# Nanobody substitutions against a Marinobacterium DUF4426 domain-containing protein

Target, a DUF4426 domain-containing protein from Marinobacterium: MRSLMVLLLTSLFTLSVHAEQKQIERGYEVHYNAFNSSFVTPEVAAANSILRSKVRALVNVAVFKLEQNGDKTAVRANIKGEASNLLQQIQTIEFKPIIEGDAIYYIGGFRFSEEERMTIELEVTPDPNQAPIKVSFNQTFYTE

Starting nanobody (VHH) binder, numbered sequentially: EVQLVESGGGLVQAGGSLRLSCVASGIDISSQIMAWYRQPPGNERDWVATIGSKSPYYADSVKGRFTVSRDNAKNTLYLQMNSLEPEDTATYYCWDFFYGIWGQGTLVTVSS

The predicted pose of the binder on its target:
Amino acid sequence: MRSLMVLLLTSLFTLSVHAEQKQIERGYEVHYNAFNSSFVTPEVAAANSILRSKVRALVNVAVFKLEQNGDKTAVRANIKGEASNLLQQIQTIEFKPIIEGDAIYYIGGFRFSEEERMTIELEVTPDPNQAPIKVSFNQTFYTE
Amino acid sequence: EVQLVESGGGLVQAGGSLRLSCVASGIDISSQIMAWYRQPPGNERDWVATIGSKSPYYADSVKGRFTVSRDNAKNTLYLQMNSLEPEDTATYYCWDFFYGIWGQGTLVTVSS
């Protein structure tokens, strides 16, 4: 009985409603996410030259070209990003690629203060002959 | 939506073995950097092992005893834990690098 109650409480607290973090535009599917850099292991951070800090966030972007047969192919892209806070202070996000097998990730970072609400704006260009795909999202960050 | 669900935890005597599973949905794990973490009771979350396209990496405390692997057909990450010690008692979480998400965890209790 106690174990069942603990499992139920744990399930209620650990259930994550994770909103879709992707955008489909002009035959491309752009996946994006942001999280505290301290979630990255020291080993992964060292292998990929990622700076870890309780006050630094990471932004991940992956770009896929949608094929007619329903498959997705990871593609390279130029990515420009900015993070801004409620005081209109802007940080440029410098992205670098991480290649892992067939996966292509773009990762960049910015600093934040405890409980700071940040607006992340991205311009993703998988084809230099087309307009960038614009992505905008908000997230609150915690120094844990 | 992206979800990670761990299972396979339980009570085991020291020297025993367990295999943990992490079933992923909403992502294809075959091309992802993924990891196992653990949180001992009353302590912070510790890194255990990482797998990507290259050789896996392990924390010194588990090297030689734990093996991380994945079955791409089942979209499942595994942690094989051998020669378990009471210090391995923790809630074990799988983690996806790209989304920075955790599963709900599975409890492993190692009795002496």

All structures and binding effects are evaluated in silico, not measured.

## p.Gln32Leu, p.Ile33Arg and p.Ile101Ser

In the binder's CDR1, Gln32 hydrogen-bonds to target Tyr105, and Ile33 rests against target Val44, Glu100 and Tyr105. Ile101 in CDR3 has no consistent contact.

The binder with these substitutions is predicted to bind less avidly than the running best, which remains the starting design. The mutant cannot be placed reliably on the target. Losing a hydrogen bond and putting a charge on a partly nonpolar patch may both contribute.

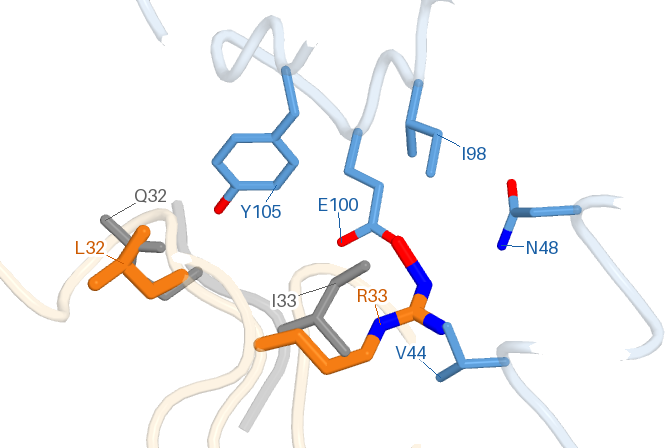
Binder p.Ile33Arg and p.Gln32Leu, with old side chains in gray, new ones in orange, and target residues including Val44, Glu100 and Tyr105 in blue. The close-ups each come from a single predicted structure, whose polar contacts are dashed; the text goes by what most predictions agree on, which may be fewer bonds.

## p.Ser53Gly and p.Gly100Ala

Ser53 in CDR2 hydrogen-bonds to target Glu100 and the backbone of Gly101. The binder's Gly100, in CDR3, grazes target Asn33, Phe35 and Phe39.

Adding these substitutions is expected to make binding tighter, and both are carried forward. Gly53 gives up the hydrogen bonds, while Ala100 settles against target Phe35. A methyl group on an aromatic ring may outweigh the lost polar contacts, but neither substitution is tested alone.

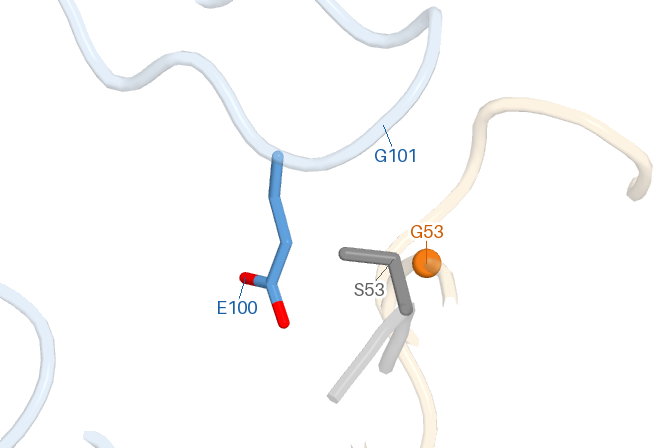
Binder p.Ser53Gly beside target Glu100 and Gly101.

## p.Thr50Pro

Thr50 in CDR2 touches target Val44 in the starting design but has no steady partner in the running best.

In silico, p.Thr50Pro should raise affinity for the target, and it is kept. Pro50 has no steady partner either. Binder Ile33 gains target Ala103 and binder Phe97 regains target Ile98, while binder Ser31 loses some packing. Proline restricts the backbone, so it may act indirectly by adjusting how nearby residues sit.

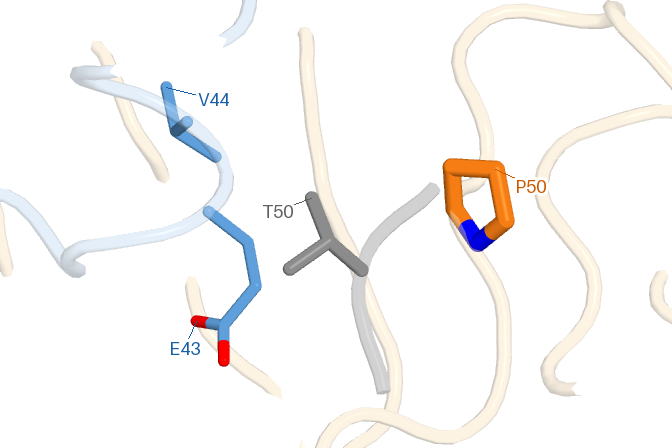
Binder p.Thr50Pro with target Glu43 and Val44.

## p.Pro50Thr, p.Gly53Ser and p.Phe98Leu

Binder Pro50 and Gly53 make no consistent contact. Phe98 in CDR3 lies across the target's strands, touching His31, Tyr32, Asn33, Asn60, Val61, Ala62 and Tyr105.

Predicted binding with these substitutions worsens sharply, so the running best stands. The binder shifts, with Thr50 meeting target Thr41 and Ser53 again bonding to target Glu100. Leu98 packs only against target His31, Phe64 and Tyr105. Reduced coverage of the strands could matter, but the loss cannot be assigned to leucine alone.

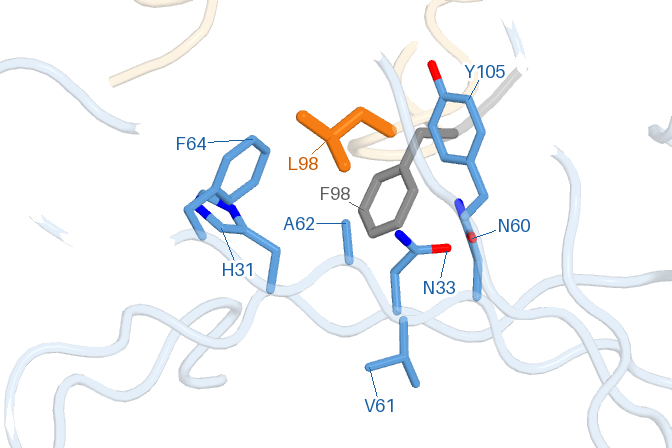
Binder p.Phe98Leu with target residues including His31, Asn60, Phe64 and Tyr105.

## p.Gly53Ser and p.Ala100Gly

Both substitutions restore starting residues. Binder Gly53 lacks a steady contact, and Ala100 leans on target Phe35 and Phe39.

In terms of predicted binding, the pair makes the binder far inferior to the running best, and it is dropped. No dependable pose emerges. Losing the alanine's packing is one possible cause. This mutant is simply the starting design plus Pro50, so the proline's benefit appears to depend on other positions.

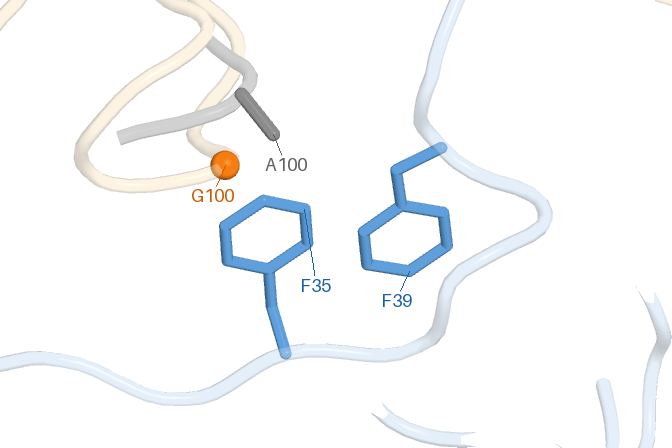
Binder p.Ala100Gly beside target Phe35 and Phe39.

## p.Gly53Ser and p.Phe98Leu

Binder Gly53 has no regular partner, whereas Phe98 covers the strands and bonds through its backbone to target Asn33 and Asn60.

Applied to this binder, the pair yields a much looser binder in the predictions and is not kept. Its placement is too uncertain for contacts to explain the result. Ser53 and Leu98 together with Ala100 have now fared poorly with either threonine or proline at binder position 50.

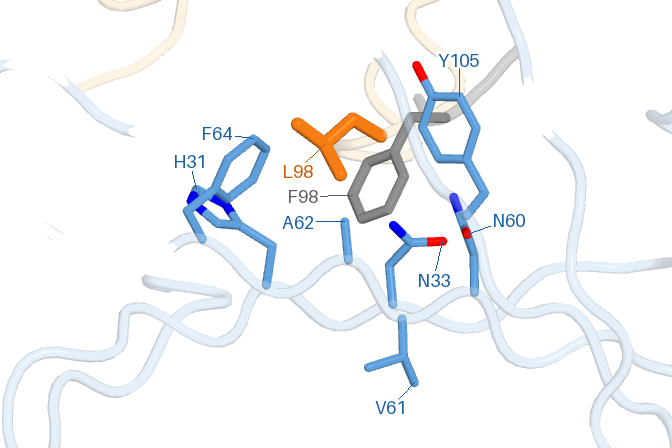
Binder p.Phe98Leu with target residues including His31, Asn33, Ala62 and Tyr105.

## p.Ile33Val, p.Gly52Asn and p.Tyr99Trp

Binder Ile33 contacts target Glu100, Ala103 and Tyr105, and Gly52 in CDR2 just brushes that glutamate. Tyr99 in CDR3 rests on target Glu20 and Asn33.

This mutant is predicted to bind far less avidly than the running best and is set aside. It has no reliable pose. Valine may leave a gap in the packing, while asparagine and tryptophan add bulk where there may be little room.

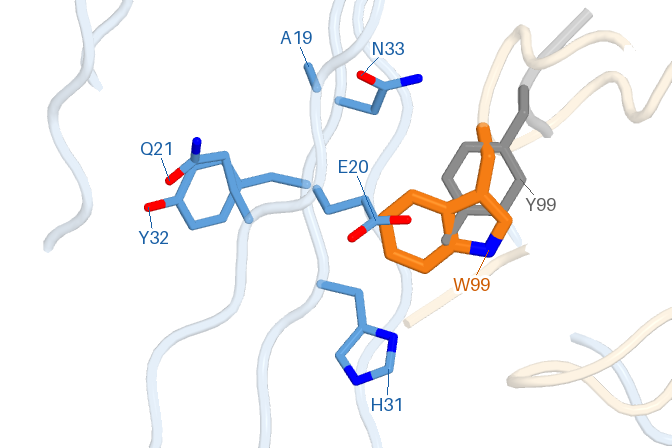
Binder p.Tyr99Trp with target residues including Glu20, Gln21, His31 and Asn33.

## p.Ile33Leu, p.Phe97Gln and p.Tyr99Asn

Phe97 in CDR3 occupies a hydrophobic patch formed by target Val40, Val44, Ile50, Ile98 and Tyr105. Binder Ile33 shares that tyrosine, and binder Tyr99 touches target Glu20 and Asn33.

Adding these substitutions is expected to make binding much weaker, so none is retained. The bound arrangement is uncertain. Two aromatic rings become polar amides, and glutamine in particular seems ill suited to a patch so rich in valine and isoleucine.

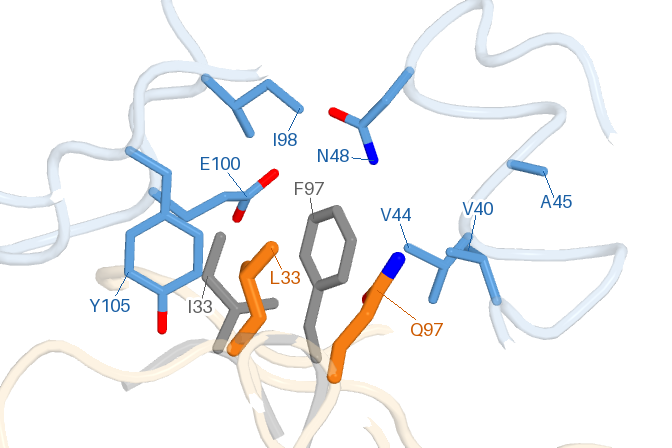
Binder p.Phe97Gln and p.Ile33Leu, laid onto the earlier design's pose, with target residues including Val40, Val44, Ile98 and Tyr105.

## p.Trp95Asn, p.Phe97Leu and p.Phe98Leu

Trp95 in CDR3 sits against target Val40, Thr41 and Val44. Binder Phe97 fills the adjoining hydrophobic patch, and Phe98 spans the strands.

In silico, these substitutions should greatly lower affinity, and the running best is unchanged. No convincing complex is predicted. Removing three aromatic side chains probably strips away too much nonpolar surface, though their separate roles cannot be told apart.

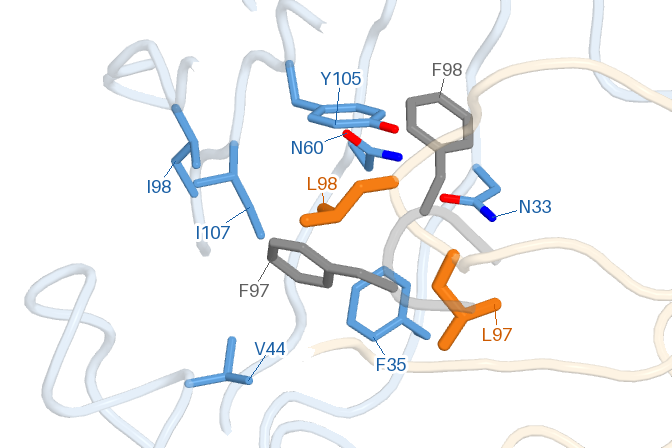
Binder p.Phe98Leu and p.Phe97Leu with target residues including Phe35, Val44, Asn60 and Tyr105.

## p.Gln32Pro, p.Phe98Trp and p.Tyr99Leu

Binder Gln32 lightly touches target Ala103 and Tyr105. Binder Phe98 and Tyr99 both meet target Asn33, among other partners.

Modelled binding with this set worsens greatly, and it is discarded. Without a trustworthy pose, the reasons are tentative: proline may distort CDR1, tryptophan may crowd the strands, and leucine lacks tyrosine's flat ring.

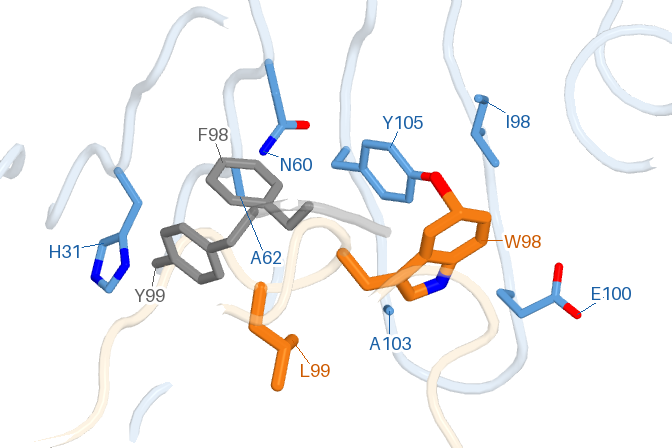
Binder p.Phe98Trp and p.Tyr99Leu with target residues including His31, Asn60, Ala62 and Tyr105.

## p.Gly53Ser, p.Phe98Leu and p.Ala100Gly

In the binder, Gly53 has no steady contact, Phe98 lies broadly over the strands, and Ala100 touches target Phe35 and Phe39.

In terms of predicted binding, these substitutions make the binder superior to the running best, and all three are carried forward. The pose shifts. Ser53 hydrogen-bonds to target Glu100, while Leu98 fits against target His31, Ala62 and Tyr105 and keeps a backbone bond to Asn60. Gly100 only skims the two phenylalanines. Binder Ile33, Tyr37 and Trp47 gain contacts with target Val44, Phe39 and Thr41, respectively, although Tyr37 loses other hydrogen bonds.

Two earlier mutants, both far poorer, differ from this one only by having Phe98 or Ala100. Leu98 and Gly100 therefore seem to need each other in this background, perhaps because the two smaller residues together let CDR3 seat differently.

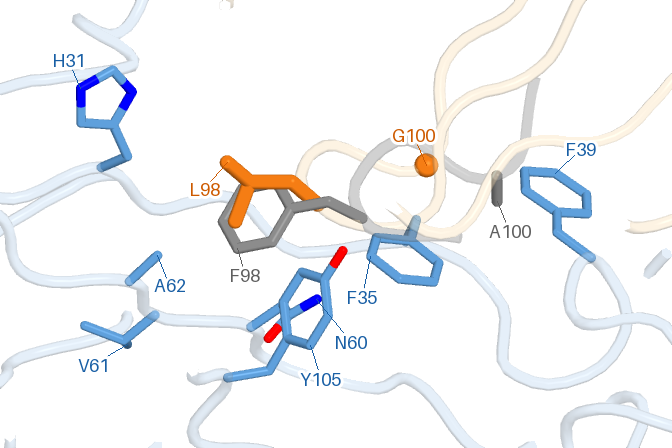
Binder p.Phe98Leu and p.Ala100Gly with target residues including His31, Phe35, Phe39 and Tyr105.

## p.Ser31Thr

Ser31 in CDR1 makes glancing contact with target Glu100, Asp102, Ala103 and Tyr105.

Applied to this binder, p.Ser31Thr is predicted to yield a much looser binder, so serine stays. Thr31 grazes only target Ala103 and Tyr105, and binder Ile33 loses target Val44. The branched side chain may nudge CDR1 out of place, but these small contact changes do not fully explain so large a loss.

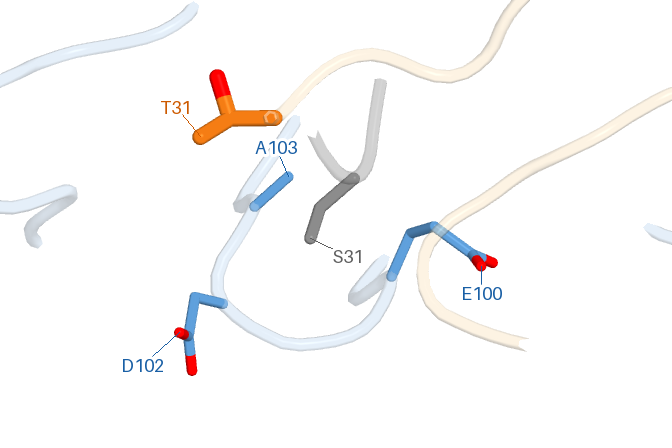
Binder p.Ser31Thr beside target Glu100, Asp102 and Ala103.

## p.Ser31Asp, p.Pro50Phe and p.Tyr99Phe

Binder Ser31 lies near target Asp102, and Pro50 now rests on target Thr41. Binder Tyr99 touches target Gln21, His31, Tyr32 and Asn33, hydrogen-bonding to His31 and, through its backbone, to Asn33.

The mutant is expected to bind far less avidly than the running best and is not adopted. In a shifted pose, Asp31 sits close to the like charge of target Asp102, and Phe50 still meets target Thr41. Phe99 keeps only its packing with target His31. Charge repulsion and the missing tyrosine hydroxyl are both plausible causes.

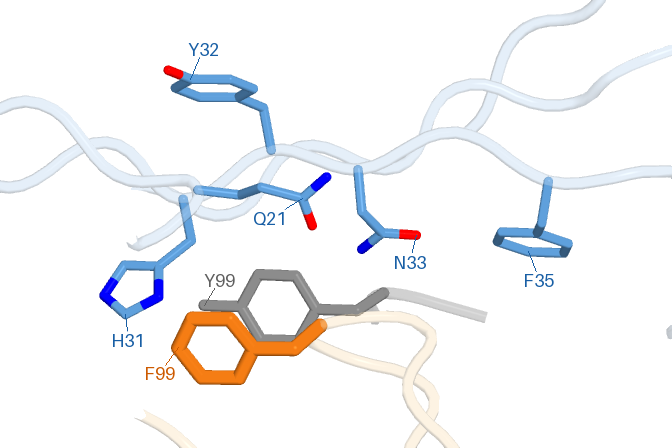
Binder p.Tyr99Phe with target Gln21, His31, Tyr32, Asn33 and Phe35.

## p.Trp95Ile and p.Leu98Tyr

Binder Trp95 presses against target Phe39 and Val40, and Leu98 against target His31, Ala62 and Tyr105.

Adding the pair should make computed binding much weaker, and the running best stands. The mutant has no well-defined pose. Isoleucine may fall short of the surface that tryptophan covers, and tyrosine may be too large at position 98, as phenylalanine seems to be in this background.

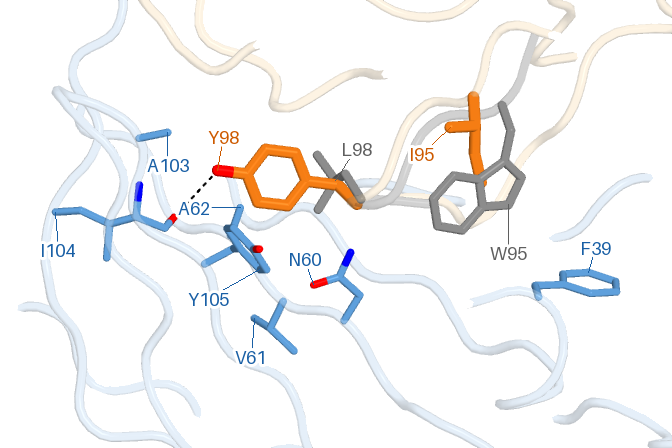
Binder p.Leu98Tyr and p.Trp95Ile with target residues including Phe39, Asn60, Ala62 and Tyr105.

## p.Gly100Asn

Binder Gly100 is only just in contact with target Phe35 and Phe39.

In silico, p.Gly100Asn should lower affinity steeply, so glycine is retained. No pose is secure enough to show new contacts. A larger, polar side chain probably fits poorly beside these rings, where even alanine is accommodated only in some backgrounds.

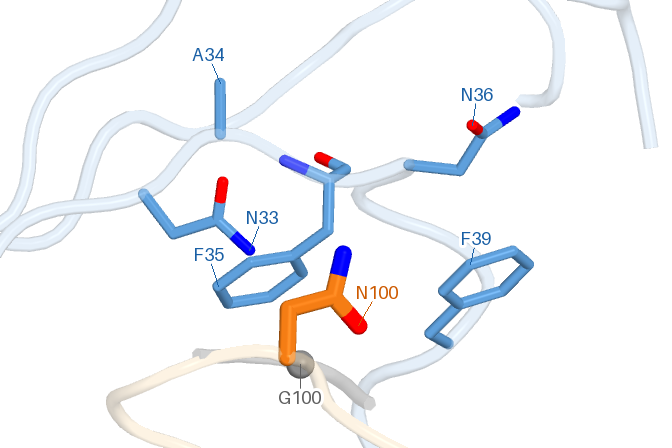
Binder p.Gly100Asn, laid onto the earlier design's pose, with target residues including Asn33, Phe35 and Phe39.

## The design with p.Thr50Pro and p.Phe98Leu

The overall best differs from the start only by these two substitutions. It is predicted to bind far better, with a confidently modelled interface.

Its sequence is: EVQLVESGGGLVQAGGSLRLSCVASGIDISSQIMAWYRQPPGNERDWVAPIGSKSPYYADSVKGRFTVSRDNAKNTLYLQMNSLEPEDTATYYCWDFLYGIWGQGTLVTVSS

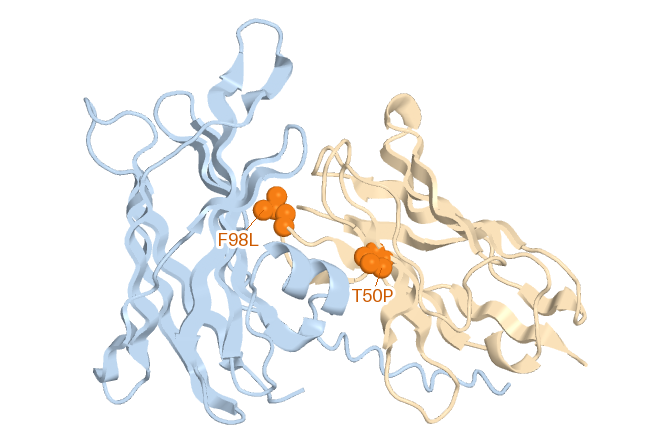
The whole final complex, with the target in pale blue, the binder in pale orange, and binder Pro50 and Leu98 as orange spheres.

## What the target wants from a binder

The predictions favor a largely hydrophobic CDR3. Aromatic Trp95 covers target Phe39 and Val40, and Phe97 meets target Phe35, Val40, Ile50, Ile98, Tyr105 and Ile107. Binder Tyr99 offers both a ring and a hydrogen bond to target His31, while the CDR3 backbone bonds to target Asn33 and Asn60. These three aromatic residues are replaced only alongside other substitutions, so their individual importance is inferred.

Around this core, the favored binder has Gln32 and nonpolar Ile33 on target Tyr105, Ser53 bonding to target Glu100, and Pro50 with framework Tyr37 and Trp47 around target Thr41. In that setting, medium-sized Leu98 and minimal Gly100 are favored as a pair.

The predictions disfavor polar replacements for the CDR3 aromatics, threonine at binder position 31, asparagine at binder position 100, and probably negative charge near target Asp102. They also favor judging substitutions in combination, since a residue found in several poor mutants can still belong to the best one.